# Fitting a nanobody to a bacterial thioredoxin

How does a binder grip a surface that mixes exposed aromatic and aliphatic side chains with bare backbone and a few charges? Nonpolar groups need close-fitting cover, while any polar group buried along the way needs a partner to replace water. That is the problem at this site on a thiol-disulfide isomerase/thioredoxin from Paucimonas lemoignei. All structures and binding effects here are computed, not measured.

Target sequence: MPPRSSRSRFTMLAMILAVTAALSQPLLAKEVSLQRWPSDATAPPLQLTDMDGKEWKLHALRGKVVVLNFWASWCGPCIDELPVFNELAANESYKGKLIILGVNFKESAGVIQRFSGEHQFHYPILMDKSGEYFKKWTNGVLPTTVVIDQQGRPRWRIMGELDRANSGLKPAIDRLLAEPPTSTSRRGAPEAK

Starting nanobody (VHH): QVQLQESGGGLVQAGGSLRLSCAAAGRTSSLKTVGWFRQAPGKEREFVGTMDLGGGSTYYADSVKGRFIISRDNAKNTVYLQMNSLKPEDTAVYYCAASSRIGVFASEYKYWGQGTQVTVSS

Backbone model:
Amino acid sequence: MPPRSSRSRFTMLAMILAVTAALSQPLLAKEVSLQRWPSDATAPPLQLTDMDGKEWKLHALRGKVVVLNFWASWCGPCIDELPVFNELAANESYKGKLIILGVNFKESAGVIQRFSGEHQFHYPILMDKSGEYFKKWTNGVLPTTVVIDQQGRPRWRIMGELDRANSGLKPAIDRLLAEPPTSTSRRGAPEAK
Amino acid sequence: QVQLQESGGGLVQAGGSLRLSCAAAGRTSSLKTVGWFRQAPGKEREFVGTMDLGGGSTYYADSVKGRFIISRDNAKNTVYLQMNSLKPEDTAVYYCAASSRIGVFASEYKYWGQGTQVTVSS
């Protein structure tokens, strides 16, 4: 019976298992509450007027990362996360690159104005008076946060209250800002398999 | 893991008042909202109002705003729907529902009671 070297088989298996174990660690599993937007869904439309009468259209915001925050004044968790969005809106490293938009669910301008006198917003508030955009962009959950890339495509969604200590929101924004503002691929070209 | 039970339904004349109760049992500490819904015969379930259990803020459907009031008694683990100035079109089975998230669509509510009938006679 010829002797078989078991040391070289164990050595190779151990090296393969060690490499496989290192490569099997989830790279994105640490991000809390952040969900990918459905990959084959087209962006819903967004065209709403803010509290100052300015109209906002999503397609006009290409070249910037856009964060939509769906909220209402009666929604306690929505209010609790306001400082996160105010901090992002005030971050000088994002100036000219990031837009934060608060989309208000079905409240009047008077309600929003009264609420804004008690709670500071450092970003525009859009009025979704009918709730049409809430219906299209969310699953009926407040708060909902959507992160939209520089090409106007929604990439990430957080449904429900942010984990303020580890939402994954800032890393997601930074990754999308690191992508080219316009794809170097031809428009409409299918991805290679 | 959460059980809800409505009570307090009945027959009332138009213009009258009625108070519904929604008693919660089980693991209620994870709940963020209690909502009230109603369903008239042959119609889809309709949102009535909701309460954020954190701060007690409320939101109502336009059809009941100013007439219906949601309140709670934390000691009894109970949410109430006070219905004032009742109209015949308020006739429905009323449901309380609860969720671990703030929701205004019925699909976002995980826990439901069995319903209580409210009939408003003209």

Numbering runs sequentially along each chain, without an antibody numbering scheme. At the start, the binder's CDR2 lies against target W74, CDR3 reaches the target's G140 and L142 backbone, and CDR1 meets target E161. Both chains begin with an F105, so watch whose is meant. Mutations are always in the binder, and each variant is made from and compared with the parent, the best design so far.

## 1. F105H

Judge the F105H variant: does binding to the target drop?

Prediction: Yes, it drops.

In the parent, this CDR3 phenylalanine rests against target F134, K135 and G140. Histidine is smaller and more polar, and may cover that patch less well. The variant has no reliable pose, so its contacts are unknown. The mutation is discarded.

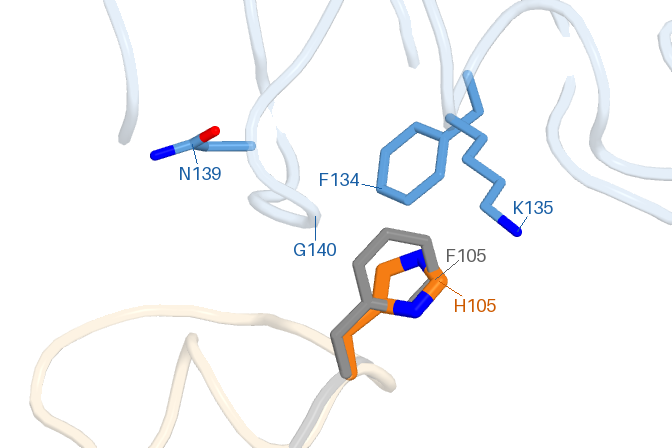
F105H overlaid on the parent's pose near target F134, K135, N139 and G140, with the old side chain gray, the new one orange and target residues blue. Dashes in these pictures mark polar contacts in a single prediction; a bond that most other predictions lack is treated as absent in the text.

## 2. K32Q, T33N, V104H, E108L

Where does the variant with K32Q, T33N, V104H and E108L stand in binding?

Prediction: Behind the parent.

In CDR1, K32 forms a salt bridge with target E161, while T33 makes no lasting contact. In CDR3, V104 nestles against target W74, F105 and F134, and E108 lies along target N139, G140 and V141. Removing the lysine's charge or putting histidine among aromatics could hurt, but the pose is uncertain and no mutation is isolated. None is kept.

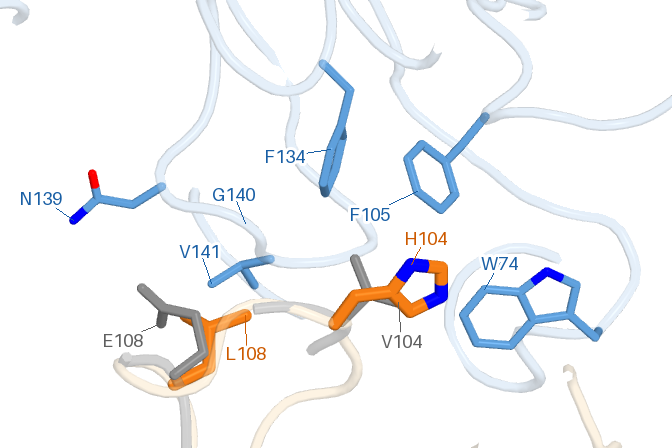
V104H and E108L overlaid on the parent's pose near target W74, F105, F134 and N139 to V141.

## 3. Y59M

Tighter or looser binding after Y59M?

Prediction: Looser.

Y59, in CDR2, leans on target W74 and F105. Methionine is hydrophobic too, but its flexible chain offers no flat face to those rings. That is a plausible reason, though the variant cannot be placed with confidence. Tyrosine stays.

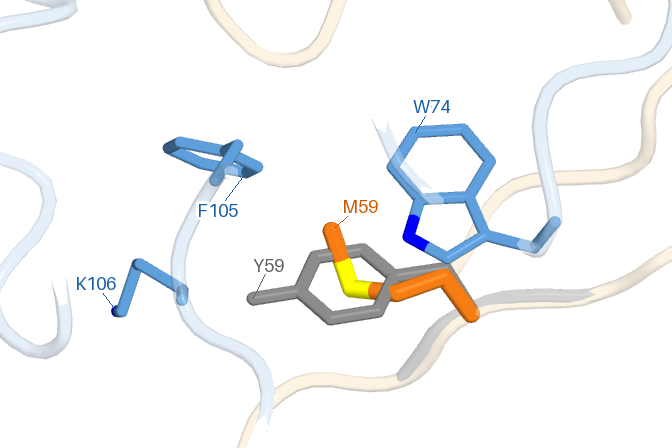
Y59M overlaid on the parent's pose near target W74, F105 and K106.

## 4. K32R

With K32R, is binding tightened or loosened?

Prediction: Tightened, and by a large margin.

The CDR1 lysine pairs with target E161, whereas the arginine lies against target P77. Arginine keeps the positive charge and adds a broad, flat end that may suit a proline ring, though this exchange hardly explains so large a gain. K32R enters the parent.

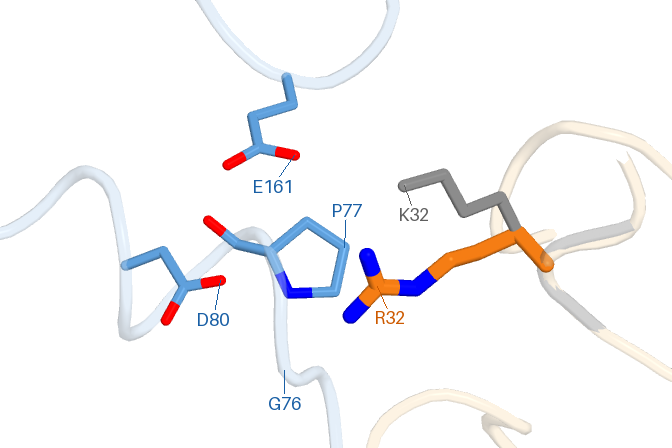
K32R, with the earlier binder overlaid on the variant's pose, near target G76, P77, D80 and E161.

## 5. D52M, S57L, R101W, G103H

Would passing over the variant with D52M, S57L, R101W and G103H mean missing a better binder?

Prediction: No, binding declines sharply.

In CDR2, D52 hydrogen-bonds to the backbone of target G76, and S57 touches target W74. In CDR3, R101 contacts target V141, and G103 just grazes target G140. Methionine cannot reproduce the aspartate's bond, and the added bulk elsewhere may crowd the interface. No dependable pose emerges, and the blame cannot be divided. The parent stands.

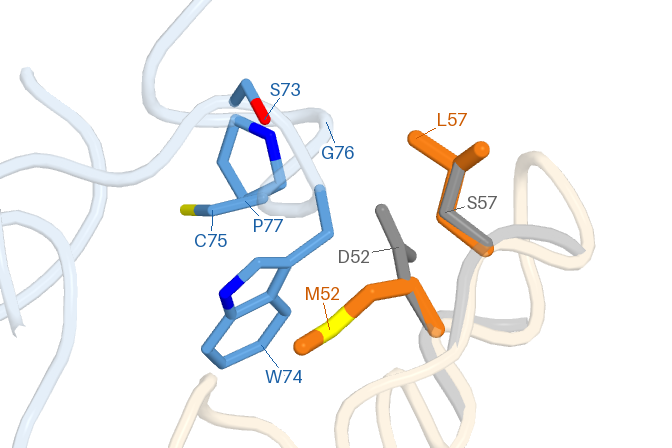
D52M and S57L overlaid on the parent's pose near target S73 to P77.

## 6. V104I

Does V104I improve or worsen binding?

Prediction: It improves it.

Both residues at this CDR3 position sit against target W74, F105 and F134 and make a backbone hydrogen bond with target G140. With the partners unchanged, isoleucine's extra carbon probably fills the aromatic hollow more completely. V104I is carried forward.

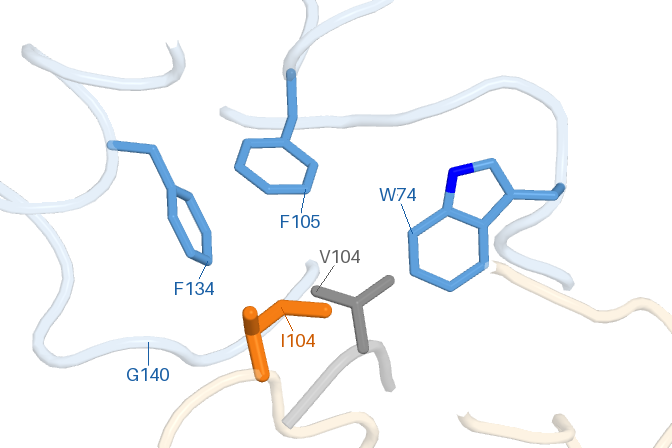
V104I beside target W74, F105, F134 and G140.

## 7. R32Y, G103F, I104V, F105L

Judge the variant with R32Y, G103F, I104V and F105L: does binding drop?

Prediction: Yes, steeply.

This variant undoes the favorable isoleucine and replaces the arginine that lies on target P77. It also puts a ring where glycine skims target G140, and removes the ring covering target F134, K135, N139 and G140. Any of these could contribute, and there is no trustworthy pose to consult. All are discarded.

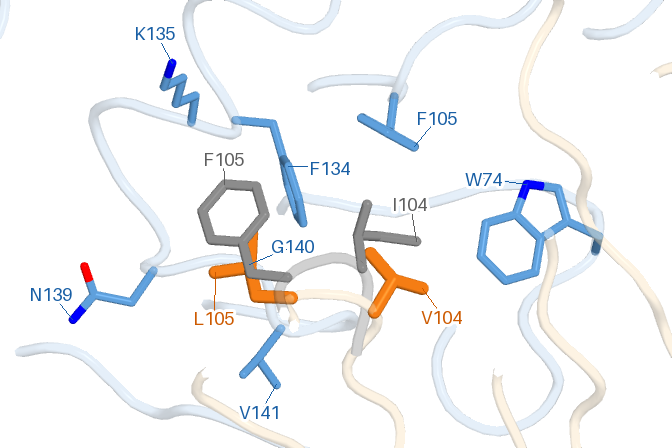
F105L and I104V overlaid on the parent's pose near target W74, F105, F134, K135 and N139 to V141.

## 8. F105T

Where does F105T stand in binding relative to the parent?

Prediction: Behind it.

Threonine gives up the phenylalanine's packing on target F134, K135, N139 and G140 for a hydrogen bond to the N139 backbone. Binder I104 gains contact with target G140, but both it and binder T50 lose target W74. In this parent, the new bond apparently does not repay the lost packing. Phenylalanine stays.

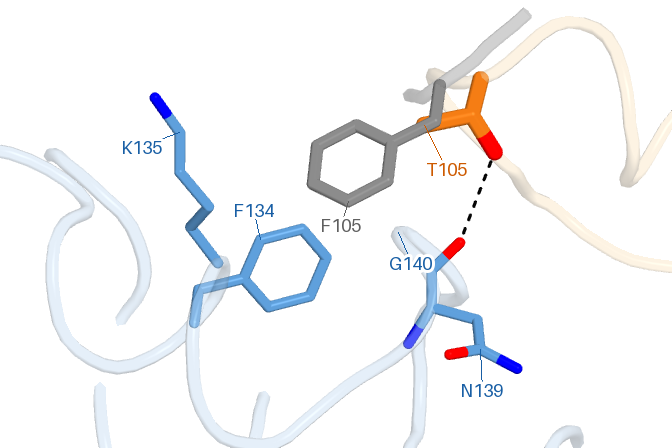
F105T beside target F134, K135, N139 and G140.

## 9. F105H

Tighter or looser binding after F105H, now that the parent carries R32 and I104?

Prediction: Much looser.

Histidine hydrogen-bonds to the target's N139 backbone and touches G140, but leaves F134 and K135. Binder R32 gains salt bridges with target D80 and E161, and binder I102 gains target C75. However, I102 loses its packing on target L142, and I104 loses target W74 and F105. The new contacts seem a poor trade for that hydrophobic packing, and the mutation is dropped.

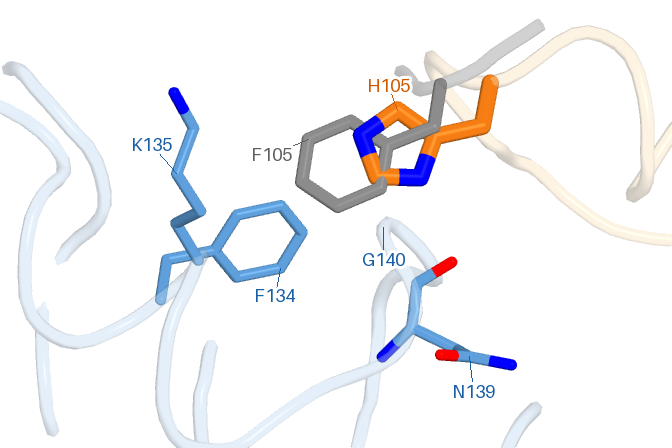
F105H beside target F134, K135, N139 and G140.

## 10. Y59V

With Y59V, is binding tightened or loosened?

Prediction: Greatly loosened, by the look of it.

Valine is probably too short to span target W74 and F105 as the tyrosine does, although its placement is unresolved. Together with Y59M, this suggests that hydrophobicity alone is not enough here. Y59 remains.

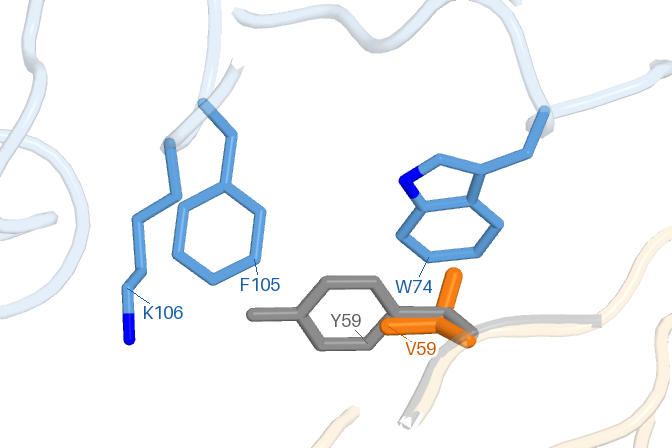
Y59V overlaid on the parent's pose near target W74, F105 and K106.

## 11. E108V

Would passing over E108V mean missing a better binder?

Prediction: Yes, it binds better.

In this parent, the CDR3 glutamate touches only target V141. Valine packs against both G140 and V141, while binder I102 loses its packing on target L142. A compact nonpolar group plausibly suits this uncharged stretch better than a carboxylate, which is costly to shield from water. E108V joins the parent.

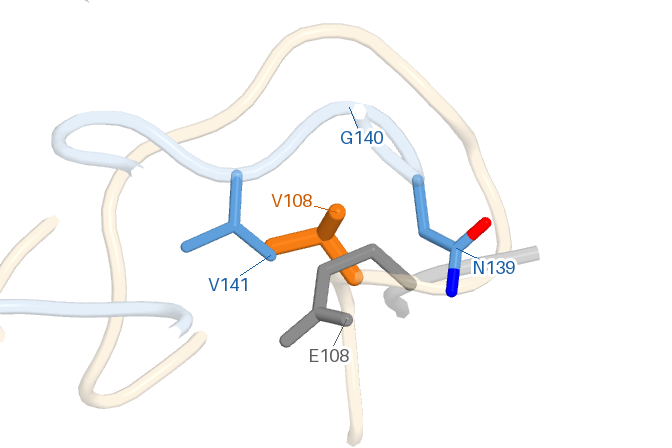
E108V beside target N139, G140 and V141.

## 12. Y59N

Does Y59N improve or worsen binding?

Prediction: It worsens it greatly.

Asparagine still touches target W74 but no longer reaches target F105. All the replacements tried here lack an aromatic ring and all fare worse, which suggests that a broad ring is what best covers this pair. Tyrosine is retained.

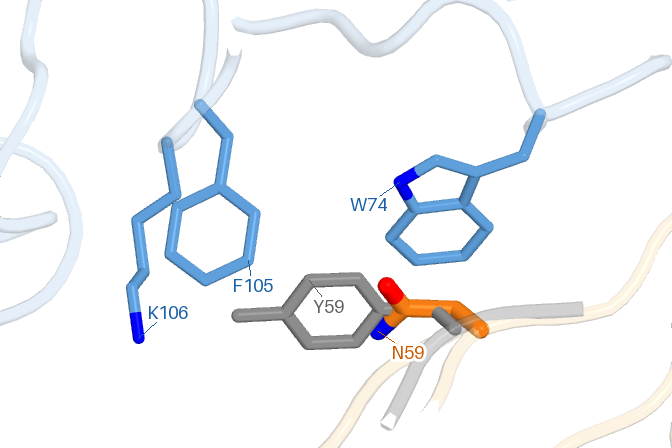
Y59N beside target W74, F105 and K106.

## 13. G103N

Judge the G103N variant: does binding drop?

Prediction: Yes, by a lot.

G103 makes only glancing contact with target G140, but its CDR3 neighbors form backbone hydrogen bonds with target L142 and G140. A side chain might clash here or disturb a loop shape that glycine permits. Without a credible pose this remains an inference, though it fits the poor showing of the variants containing G103H and G103F. Glycine stays.

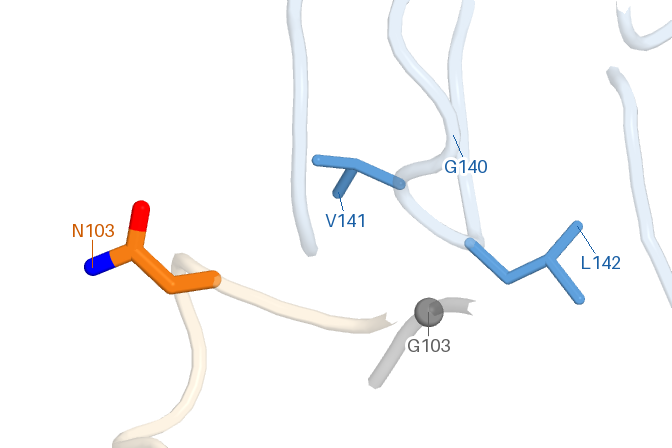
G103N overlaid on the parent's pose near target G140, V141 and L142.

## 14. T33S, V34M, I102V, F105T

Where does the variant with T33S, V34M, I102V and F105T stand in binding?

Prediction: Ahead of the parent.

CDR1 positions 33 and 34 make no persistent target contact before or after. V102 preserves the isoleucine's packing on target W74, C75 and P77 and its backbone bond with L142. T105 stays against target G140, leaves K135 and hydrogen-bonds to the N139 backbone. Binder R32 gains salt bridges with target D80 and E161.

F105T alone hurts in variant 8, where contacts with target W74 are lost; here they survive. Its effect may depend on its surroundings, which now include V108, but no single mutation can take the credit. All four are carried forward.

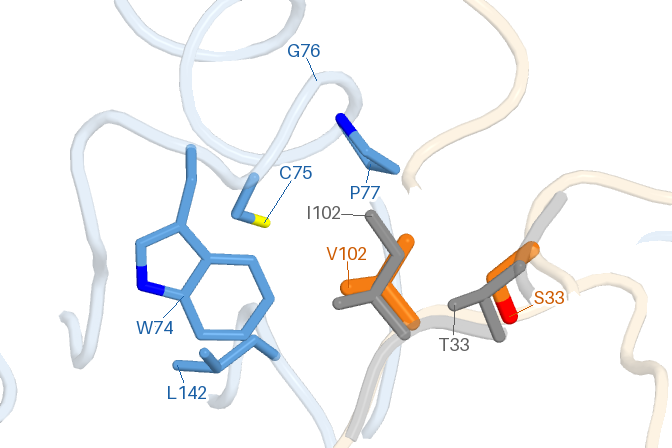
I102V and T33S with target W74, C75, G76, P77 and L142.

## 15. S30D

Tighter or looser binding after S30D?

Prediction: Neither, really.

The CDR1 serine has no regular target partner, and aspartate only brushes target L28, outside the main site. A charge at this fringe probably stays in water and matters little. The parent is kept.

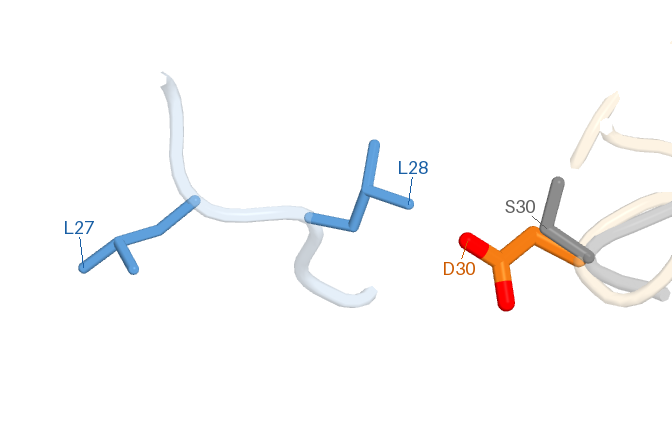
S30D with target L27 and L28.

## The final design

Variant 14 is the best overall, predicted to bind far better than the start and with a confidently modelled interface. It carries K32R, T33S, V34M, I102V, V104I, F105T and E108V.

Final sequence: QVQLQESGGGLVQAGGSLRLSCAAAGRTSSLRSMGWFRQAPGKEREFVGTMDLGGGSTYYADSVKGRFIISRDNAKNTVYLQMNSLKPEDTAVYYCAASSRVGITASVYKYWGQGTQVTVSS

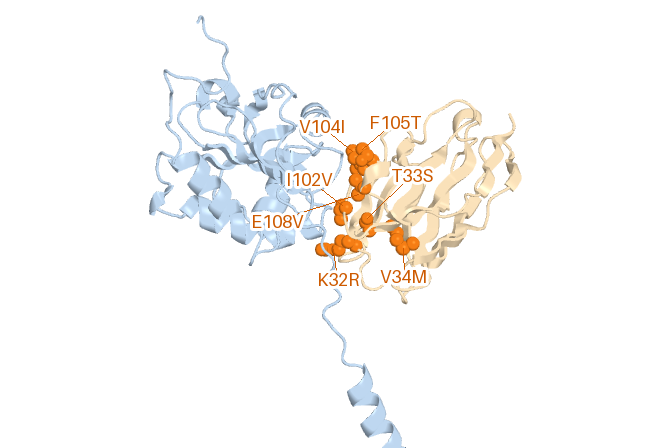
The final complex, with the target pale blue, the binder pale orange and side chains that differ from the start as orange spheres.

## What this target wants

The predictions favor close cover of the target's aromatics. Binder Y59 spans target W74 and F105, with binder T50 and S57 also against W74. Isoleucine at 104 fits among target W74, F105 and F134, and a branched aliphatic residue at 102 covers target W74, C75 and P77. Binder positions 102 and 104 also hydrogen-bond backbone to backbone with target L142 and G140, with glycine favored between them.

Around this core, the predictions favor arginine at 32, against target P77, D80 and E161, and valine at 108, against target G140 and V141. In the final model, binder D52, R101 and T105 hydrogen-bond to the backbone of target G76, M159 and N139 respectively, and framework D62 pairs with target K106. These polar contacts are present, but their separate worth is not established.

The predictions argue against losing the ring at 59, adding a side chain at 103 or placing histidine at 105. Threonine at 105 is favored only in combination with other changes. Be wary of any new polar contact that comes at the expense of packing on target W74.